# Designing a minibinder against a Nisaea PAS domain-containing protein

The target is a PAS domain-containing protein from Nisaea.

Target sequence: MNSPDISIRDSLSSAGRDFLDYWLSLRAGRMMPDRAEFDPSNIKHLLPNIVIHELIAPDNIRLRLVGTAIVRHYGSESTGKNYLDFVEPDRRAKASKAIFLVRNHPAGMTVTLISSLDSGNLDFRQTVALPIGDERENRKFVYFCSTRQERSERSLTEPERLAVQNVMDRRFFDIGAGIPDFTD

Starting binder: MSLREELEKLVKKMAKYKEFRRLAKQAKEALEYMDENDMSEEQADRTLAWLLRVLKKHVKKAKKKKKKR

This is the structural model for those sequences.
């Protein structure tokens, strides 16, 4: 009932659509599902592309889980660290505000990311972000499903640690509470 | 010269060299995404400036490696 305009669905990758559809199936008319309802066994094919953010404070967005397809960008030591440390300093406030709007408005968000890797390659990704609740412990989460925008071949023999990341395009979509007022 | 024109000129120059050909193609793909999507002028300019900075840094780094050899 609270998905009046999910027109963005057709613009998503296959994995992004599967993630959105699963999220919709869980929330059952509520604004968002609870973390306890999220069952990884139902989305095994998506798990490599999932990143979980815990929203602790405007300056502290903790990486709770980084999927295996993404961990090579952040490093295996990234779990528990602040996502904002990977964002260019002059863009951190905007990134934090956008992520908090996903959870608190709430709203869905698509982000097109372009990253510089230490190999000298660019990484081009589309990401879908959706809010997740935690009523038992009153924590706030945003789950991301991130996939490559595959248009060119690239060598996988070089290190691909993320050096710097840029939000190329960021758009909110309505999940039942309208679209927040946001200037990127 | 606009940021877009400056970036396109750099990408075209980089495409002439084997070591930069893939990076040039990736930058061109980013430009194509911007053309296919209705981005705000401010957001587009920010991305162009970012791309220019990144590409120039890689070209400068490669020149330093050649000088050391």
């Amino acid at each position: 009932m609270n998905s009046p305009d999910i027109s963005i669905r057709d613009s998503l990758s296959s994995a992004g659509r599967d993630f959105l559809d699963y999220w919709l199936s869980l929330r059952a008319g509520r604004m968002m599902p609870d973390r306890a309802e999220f069952d990884p066994s139902n989305i095994k094919h998506l798990l490599p592309n999932i990143v979980i953010h815990e929203l602790i404070a405007p300056d502290n967005i903790r990486l709770r889980l980084v999927g295996t397809a993404i961990v090579r960008h952040y490093g295996s030591e990234s779990t528990g660290k602040n996502y904002l440390d990977f964002v260019e300093p002059d863009r951190r406030a905007k990134a934090s505000k956008a992520i908090f709007l996903v959870r608190n408005h709430p709203a869905g968000m698509t982000v097109t990311l372009i990253s510089s890797l230490d190999s000298g390659n660019l990484d081009f990704r589309q990401t879908v972000a959706l809010p997740i609740g935690d009523e038992r412990e009153n924590r706030k989460f945003v789950y991301f499903c991130s996939t490559r925008q595959e248009r060119s071949e690239r060598s996988l023999t070089e290190p691909e640690r993320l050096a710097v990341q840029n939000v190329m395009d960021r758009r909110f979509f309505d999940i039942g509470a309208g679209i927040p007022d946001f200037t990127d | 010269m606009s940021l877009r024109e400056e970036l396109e000129k750099l990408v075209k120059k980089m495409a002439k060299y084997k070591e930069f050909r893939r990076l040039a193609k990736q930058a061109k793909e980013a430009l194509e995404y911007m053309d296919e999507n209705d981005m705000s002028e401010e957001q587009a300019d920010r991305t162009l400036a970012w791309l220019l900075r990144v590409l120039k840094k890689h070209v400068k780094k490669a020149k330093k490696k050649k000088k050391k050899r």

Every structure and outcome here is a computed prediction, and no binding has been measured.

## Mutant 1

**Problem.** The binder changes are p.Ala30Ile/p.His58Gln. In the second helix, Ala30 grazes target Ile114, Phe124 and Met168; in the third, His58 rests on target Gly120. How does the mutant compare with the start?

Solution. Predicted affinity is about the same, so the start remains the current lead. Ile30 packs against that hydrophobic trio and Gln58 keeps Gly120. Binder Tyr33 loses target Asp169, perhaps offsetting the added packing.

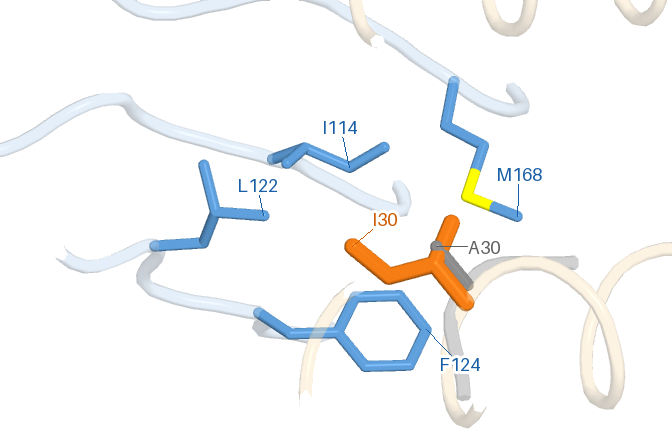
The p.Ala30Ile site with target Ile114, Leu122, Phe124 and Met168 (old side chain gray, new orange, target blue). In every panel, a dashed line is a polar contact in that particular model; the text follows the consensus of the predictions, so the two can differ.

## Mutant 2

Problem. Binder Leu23 packs against target Leu122, while binder Arg53 brushes target Glu88. What does p.Leu23Phe/p.Arg53Phe do?

Solution. It lowers predicted affinity and is dropped. Phe23 shifts to target Gly120, and Phe53 finds no lasting partner. The rings may fit poorly, but their effects cannot be separated.

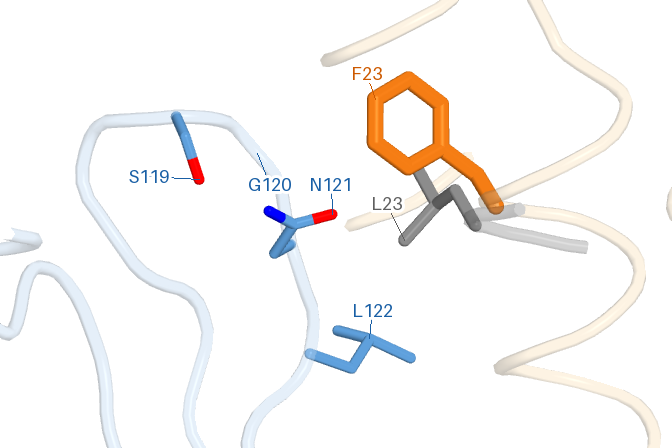
The p.Leu23Phe site with target Ser119, Gly120, Asn121 and Leu122.

## Mutant 3

Problem. On the binder's second helix, Lys25 skims target Ser152 and Glu36 makes no regular contact. What follows from p.Lys25Ala/p.Glu36Gln?

Solution. Predicted affinity hardly moves, and the current lead stays. Neither replacement engages the target, suggesting that both positions are peripheral.

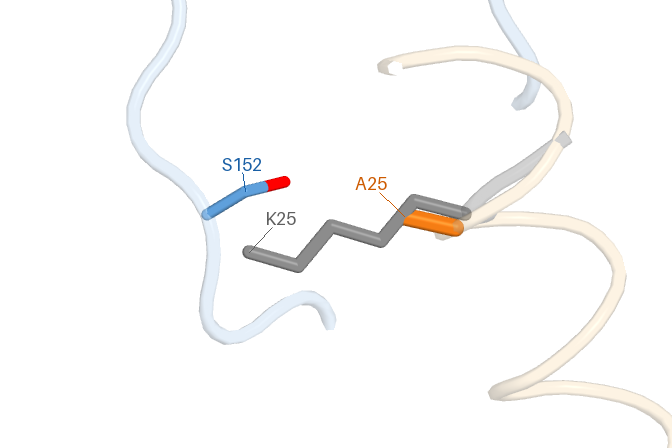
The p.Lys25Ala site with target Ser152.

## Mutant 4

Problem. Binder Glu32 forms a salt bridge with target Arg151. How does p.Glu32Gln fare?

Solution. With similar predicted affinity, it is not adopted. Neutral Gln32 loses the bridge, which is probably worth little, as is common for charge pairs exposed to water.

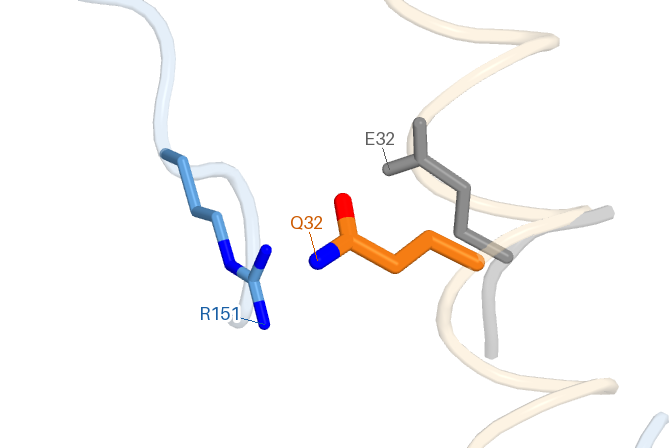
The p.Glu32Gln site with target Arg151.

## Mutant 5

Problem. In the binder's third helix, Glu42 lightly touches target Asp184, and Leu51 grazes target Ile114 and Leu122. What about p.Glu42Asp/p.Leu51Phe?

Solution. Predicted affinity is lower, so the current lead holds. Asp42 has no stable contact, while Phe51 packs on target Ile114. The ring may crowd its neighbours, or aspartate may weaken the helix; the contacts do not settle it.

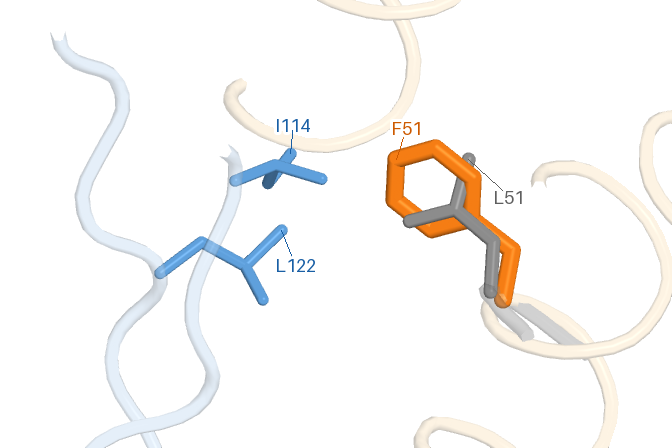
The p.Leu51Phe site with target Ile114 and Leu122.

## Mutant 6

Problem. Binder Gln43, early in the third helix, packs on target Met168 and hydrogen-bonds to its backbone and to target Asp184. What happens with p.Gln43Asn?

Solution. Predicted affinity is higher, making this the current lead. Asn43 gives up those bonds and packs on Asp184. Binder Met39 now reaches target Asp169, and binder Arg46 hydrogen-bonds to target Asn166 and the Val167 backbone. The shorter amide probably lets its neighbours settle closer.

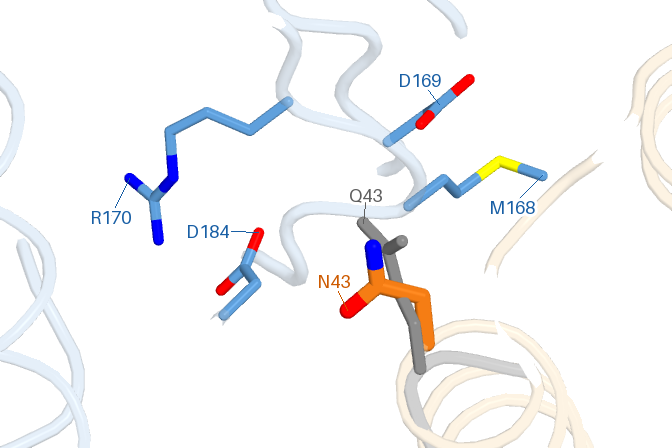
The p.Gln43Asn site with target Met168, Asp169, Arg170 and Asp184.

## Mutant 7

Problem. Binder Met39, in the loop before the third helix, lies against target Met168 and Asp169; binder His58 meets target Gly120. What is the effect of p.Met39Val/p.His58Thr?

Solution. Predicted affinity rises, and both changes are kept. Val39 retains only Asp169, and Thr58 just skims Gly120. Binder Glu29 gains target Phe124, and the backbone of binder Asn37 hydrogen-bonds to target Arg171. Smaller side chains may ease the fit, though neither earns individual credit.

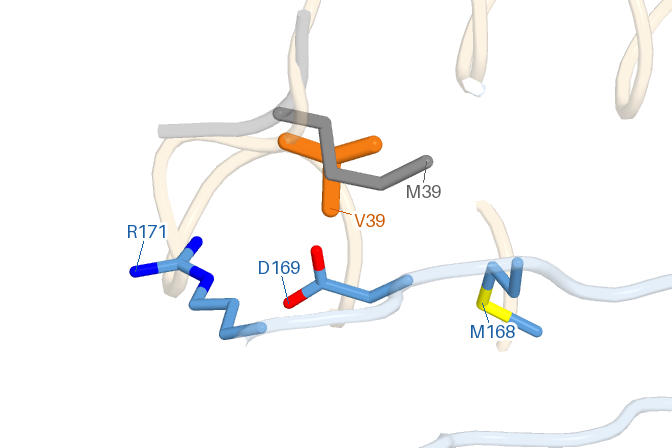
The p.Met39Val site with target Met168, Asp169 and Arg171.

## Mutant 8

Problem. Binder Tyr33 hydrogen-bonds to target Thr112 and packs on Thr112, Gln149 and Met168. The backbone of binder Asp38 bonds to target Arg171. How does p.Tyr33Lys/p.Asp38Ala compare?

Solution. Predicted affinity is essentially level, leaving the current lead in place. Lys33 lies along target Phe124, Gln149 and Met168 and bonds to the Gln149 backbone, though near positive Arg151. Ala38 only brushes Arg171. Lysine's long carbon chain may partly substitute for the ring.

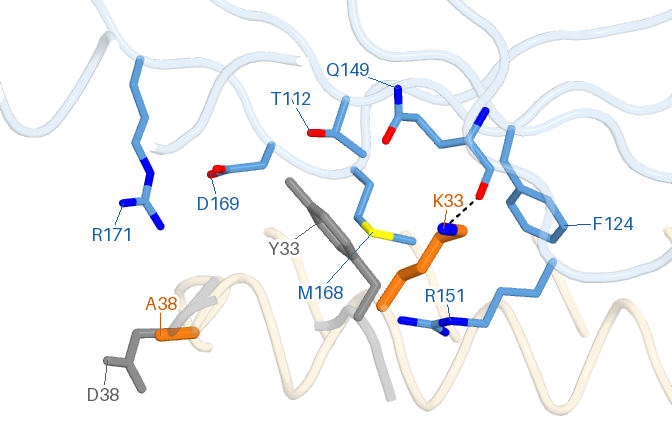
The p.Tyr33Lys/p.Asp38Ala sites with target Thr112, Phe124, Gln149, Arg151, Met168, Asp169 and Arg171.

## Mutant 9

Problem. Binder Asn37 makes a backbone hydrogen bond to target Arg171, and binder Asn43 packs on target Met168 and Asp184. What does p.Asn37Phe/p.Asn43Arg bring?

Solution. The mutant has lower predicted affinity and is discarded. Phe37 keeps the bond and touches target Ser11. Arg43 forms a salt bridge with Asp184 but approaches positive target Arg91, while binder Arg46 loses its bond to target Asn166. Length and repulsion at 43 could be responsible, although Phe37 may contribute.

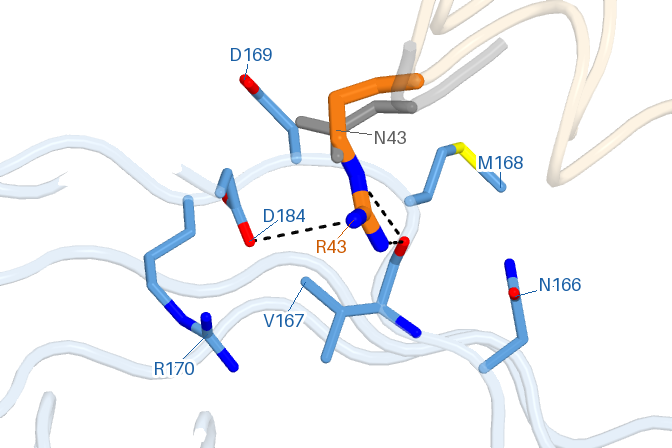
The p.Asn43Arg site with target Asn166, Val167, Met168, Asp169, Arg170 and Asp184.

## Mutant 10

Problem. Binder Val39 touches target Asp169. Binder Trp50, midway along the third helix, hydrogen-bonds to target Glu88 and covers Ile114, Ser115, Ser116, Leu122, Val164, Gln165 and Asn166. How does p.Val39Pro/p.Trp50Phe perform?

Solution. Higher predicted affinity makes it the current lead. Pro39 keeps Asp169, and Phe50 holds the same patch apart from Glu88 and Gln165. Binder Leu51 and Val54 now pack on target Leu122. The smaller ring may seat the helix better, and proline may stiffen the loop; either could explain the gain.

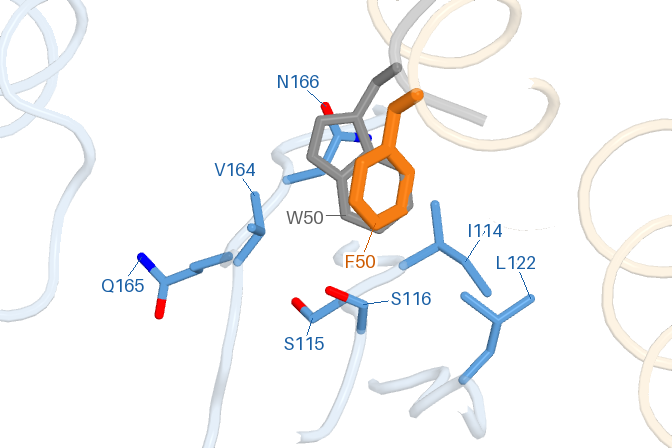
The p.Trp50Phe site with target Ile114, Ser115, Ser116, Leu122, Val164, Gln165 and Asn166.

## Mutant 11

Problem. Binder Arg22 forms a salt bridge with target Glu153, and binder Phe50 sits on the target strands around Ile114, Leu122 and Val164. What comes of p.Arg22Glu/p.Phe50Gln?

Solution. Predicted affinity falls, and neither change survives. Glu22 loses the bridge. Gln50 hydrogen-bonds to target Asn166 and the Val164 backbone but abandons most of the packing. Polar bonds probably cannot replace that hydrophobic cover, though the charge reversal may also cost something.

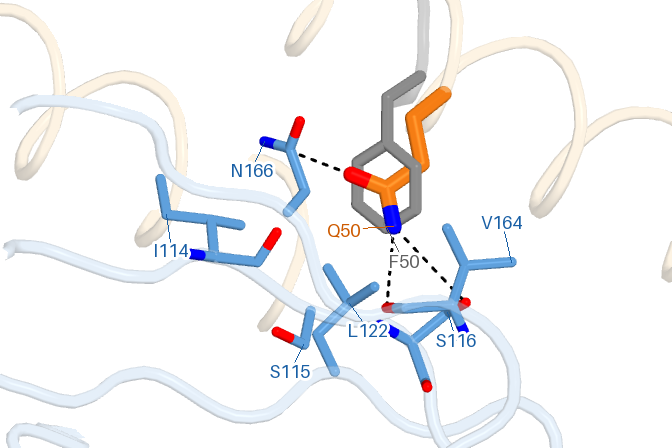
The p.Phe50Gln site with target Ile114, Ser115, Ser116, Leu122, Val164 and Asn166.

## Mutant 12

Problem. Binder Gln26 packs on target Leu122 and Glu150, hydrogen-bonding to the former's backbone and to the latter. Binder Ala44 has no consistent partner. What does p.Gln26Arg/p.Ala44Ser do?

Solution. The current lead stays, as predicted affinity is comparable. Arg26 keeps the packing and trades the hydrogen bonds for a salt bridge with Glu150, apparently an even exchange. Ser44 remains unengaged.

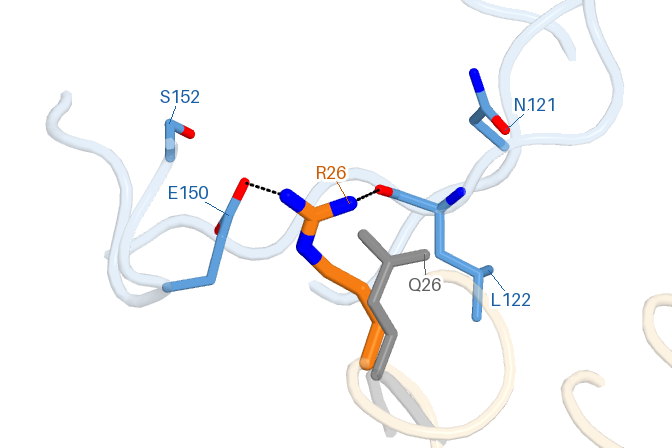
The p.Gln26Arg site with target Asn121, Leu122, Glu150 and Ser152.

## Mutant 13

Problem. Binder Leu23, in the second helix, rests against target Leu122. What is the result of p.Leu23Pro?

Solution. Predicted affinity is little changed, and proline is not retained. Pro23 only grazes target Gly120, Asn121 and Leu122, and binder Phe50 loses target Ile114 and Leu122. The contacts do not explain this tolerance, especially as proline often disrupts helices.

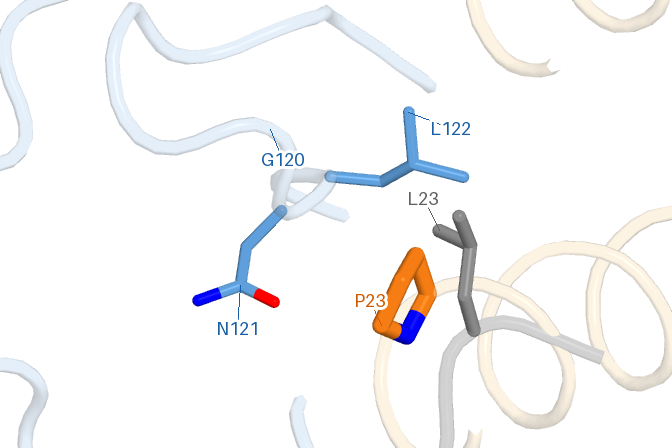
The p.Leu23Pro site with target Gly120, Asn121 and Leu122.

## Mutant 14

Problem. Binder Ala30 now packs on target Met168. How does p.Ala30Met fare?

Solution. Predicted affinity is lower, so alanine stays. Met30 reaches target Ile114, Leu122 and Phe124, but binder Glu29 leaves Phe124 and binder Tyr33 loses its hydrogen bonds to target Thr112 and Asp169. Since isoleucine was tolerated in mutant 1, methionine's extra length may be what displaces the neighbours.

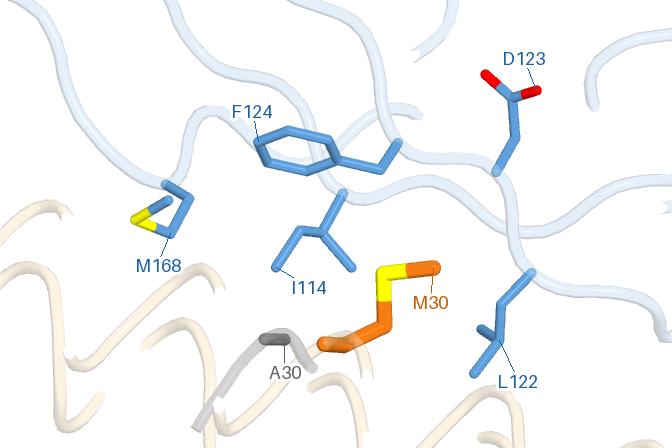
The p.Ala30Met site with target Ile114, Leu122, Asp123, Phe124 and Met168.

## Mutant 15

Problem. Binder Arg22 pairs with target Glu153, and binder Leu23 contacts target Leu122. What happens with p.Arg22Ser/p.Leu23Pro?

Solution. Predicted affinity roughly matches that of the current lead, which stays. Both replacements merely brush the target. The outcome resembles Pro23 alone, so the lost salt bridge seems dispensable in this setting.

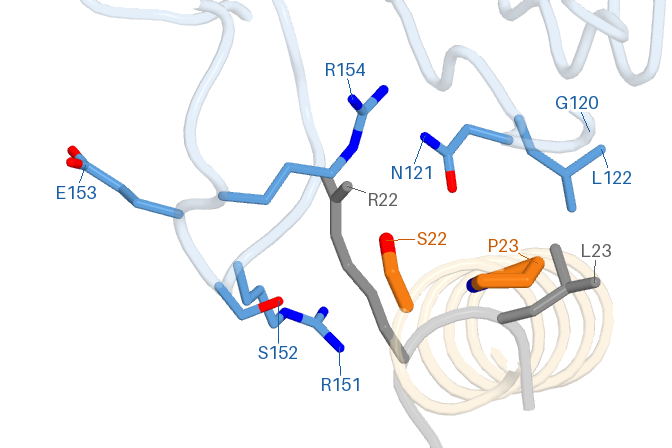
The p.Arg22Ser/p.Leu23Pro sites with target Gly120, Asn121, Leu122 and Arg151 through Arg154.

## Mutant 16

Problem. Binder Leu23 and Gln26 both touch target Leu122, and Gln26 also bonds to target Glu150. What about p.Leu23Pro/p.Gln26Arg?

Solution. There is no clear shift in predicted affinity, and the pair is set aside. Pro23 makes only glancing contact. Arg26 keeps its packing and forms a salt bridge with target Glu153, suggesting that it can use either nearby glutamate.

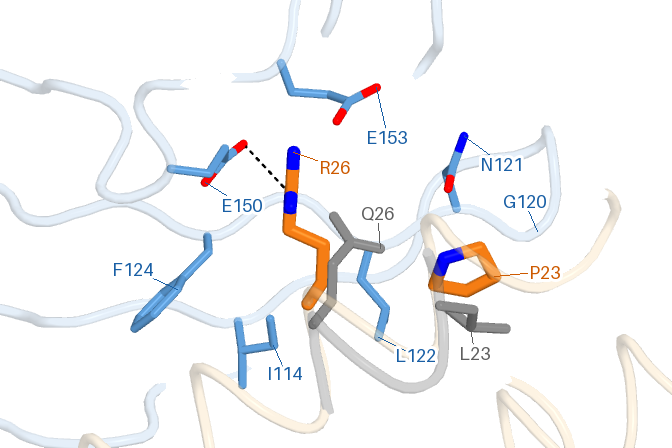
The p.Leu23Pro/p.Gln26Arg sites with target Ile114, Gly120, Asn121, Leu122, Phe124, Glu150 and Glu153.

## Mutant 17

Problem. Binder Arg22 pairs with target Glu153, while binder Gln26 bonds to target Glu150 and the Leu122 backbone. How does p.Arg22Ser/p.Gln26Arg compare?

Solution. Predicted affinity drops, and the current lead stands. Ser22 disengages; Arg26 keeps the backbone bond, pairs with Glu150 and packs on target Phe124. Binder Ala30 loses target Met168, and binder Tyr33 loses its hydrogen bonds. Each change was tolerated in other mutants, so together they may shift the helix.

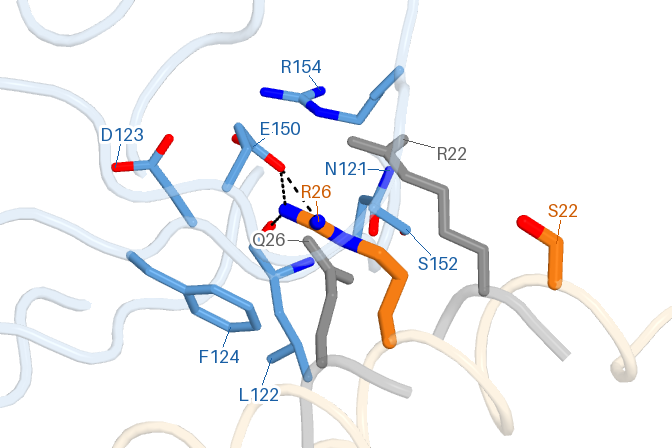
The p.Arg22Ser/p.Gln26Arg sites with target Asn121, Leu122, Asp123, Phe124, Glu150, Ser152 and Arg154.

## Mutant 18

Problem. Binder Ser40, in the loop, skims target Asp184. Binder Thr47 hydrogen-bonds to target Asn166 and packs on Met168. What does p.Ser40Ala/p.Thr47His do?

Solution. It gives lower predicted affinity and is not kept. Ala40 loses contact, and His47 bonds to the Met168 backbone instead of Asn166. Binder Ala30 leaves Met168, and binder Asn37 releases target Arg171. Histidine may be too bulky, or losing serine may unsettle the start of the third helix.

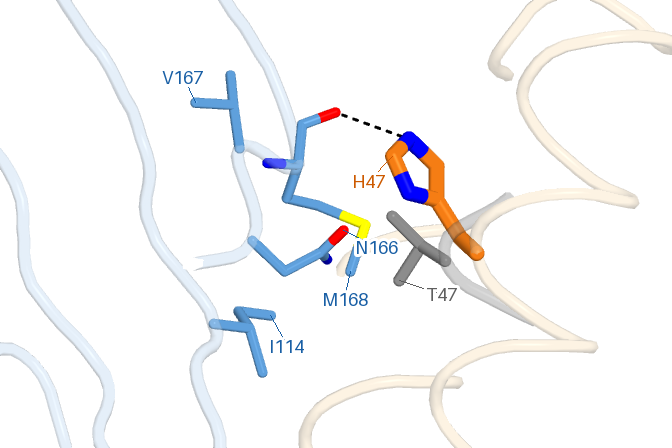
The p.Thr47His site with target Ile114, Asn166, Val167 and Met168.

## What this target wants from a binder

The best design is mutant 10, carrying p.Met39Pro/p.Gln43Asn/p.Trp50Phe/p.His58Thr relative to the start. Its predicted affinity is far higher, and its interface is modelled with confidence.

Final binder: MSLREELEKLVKKMAKYKEFRRLAKQAKEALEYMDENDPSEENADRTLAFLLRVLKKTVKKAKKKKKKR

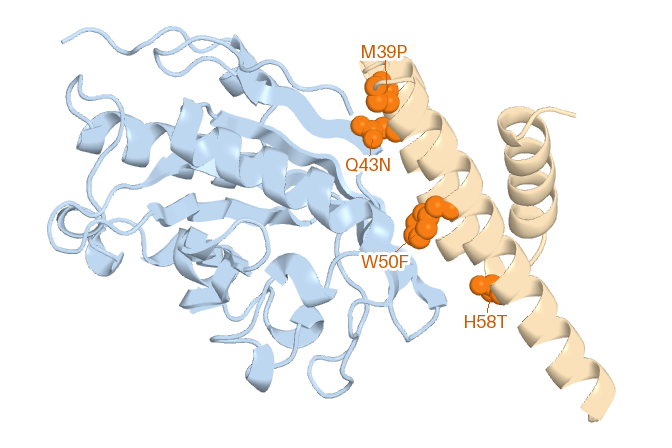
The final complex, with the target pale blue, the binder pale orange and side chains that differ from the start as orange spheres.

The predictions favor hydrophobic cover for the target's strands: binder Phe50 over target Ile114, Leu122 and Val164, supported by binder Leu51 and Val54. Around target Met168, they favor compact Ala30 alongside Tyr33 and Met34 in the binder. Short, polar Asn43 and Thr47 suit the adjoining surface, where binder Arg46 bonds to target Asn166 and the Val167 backbone. Pro39 fits the binder's loop, though its contribution is never isolated.

Binder positions 22, 23, 25, 26 and 32 are more forgiving, and gaining or losing a salt bridge at 22, 26 or 32 often matters little. The predictions argue against methionine at 30 and against combining Ser22 with Arg26. Less certainly, because each comes with a second change, they disfavor glutamine at 50, arginine at 43 and rings at 23, 47 or 51.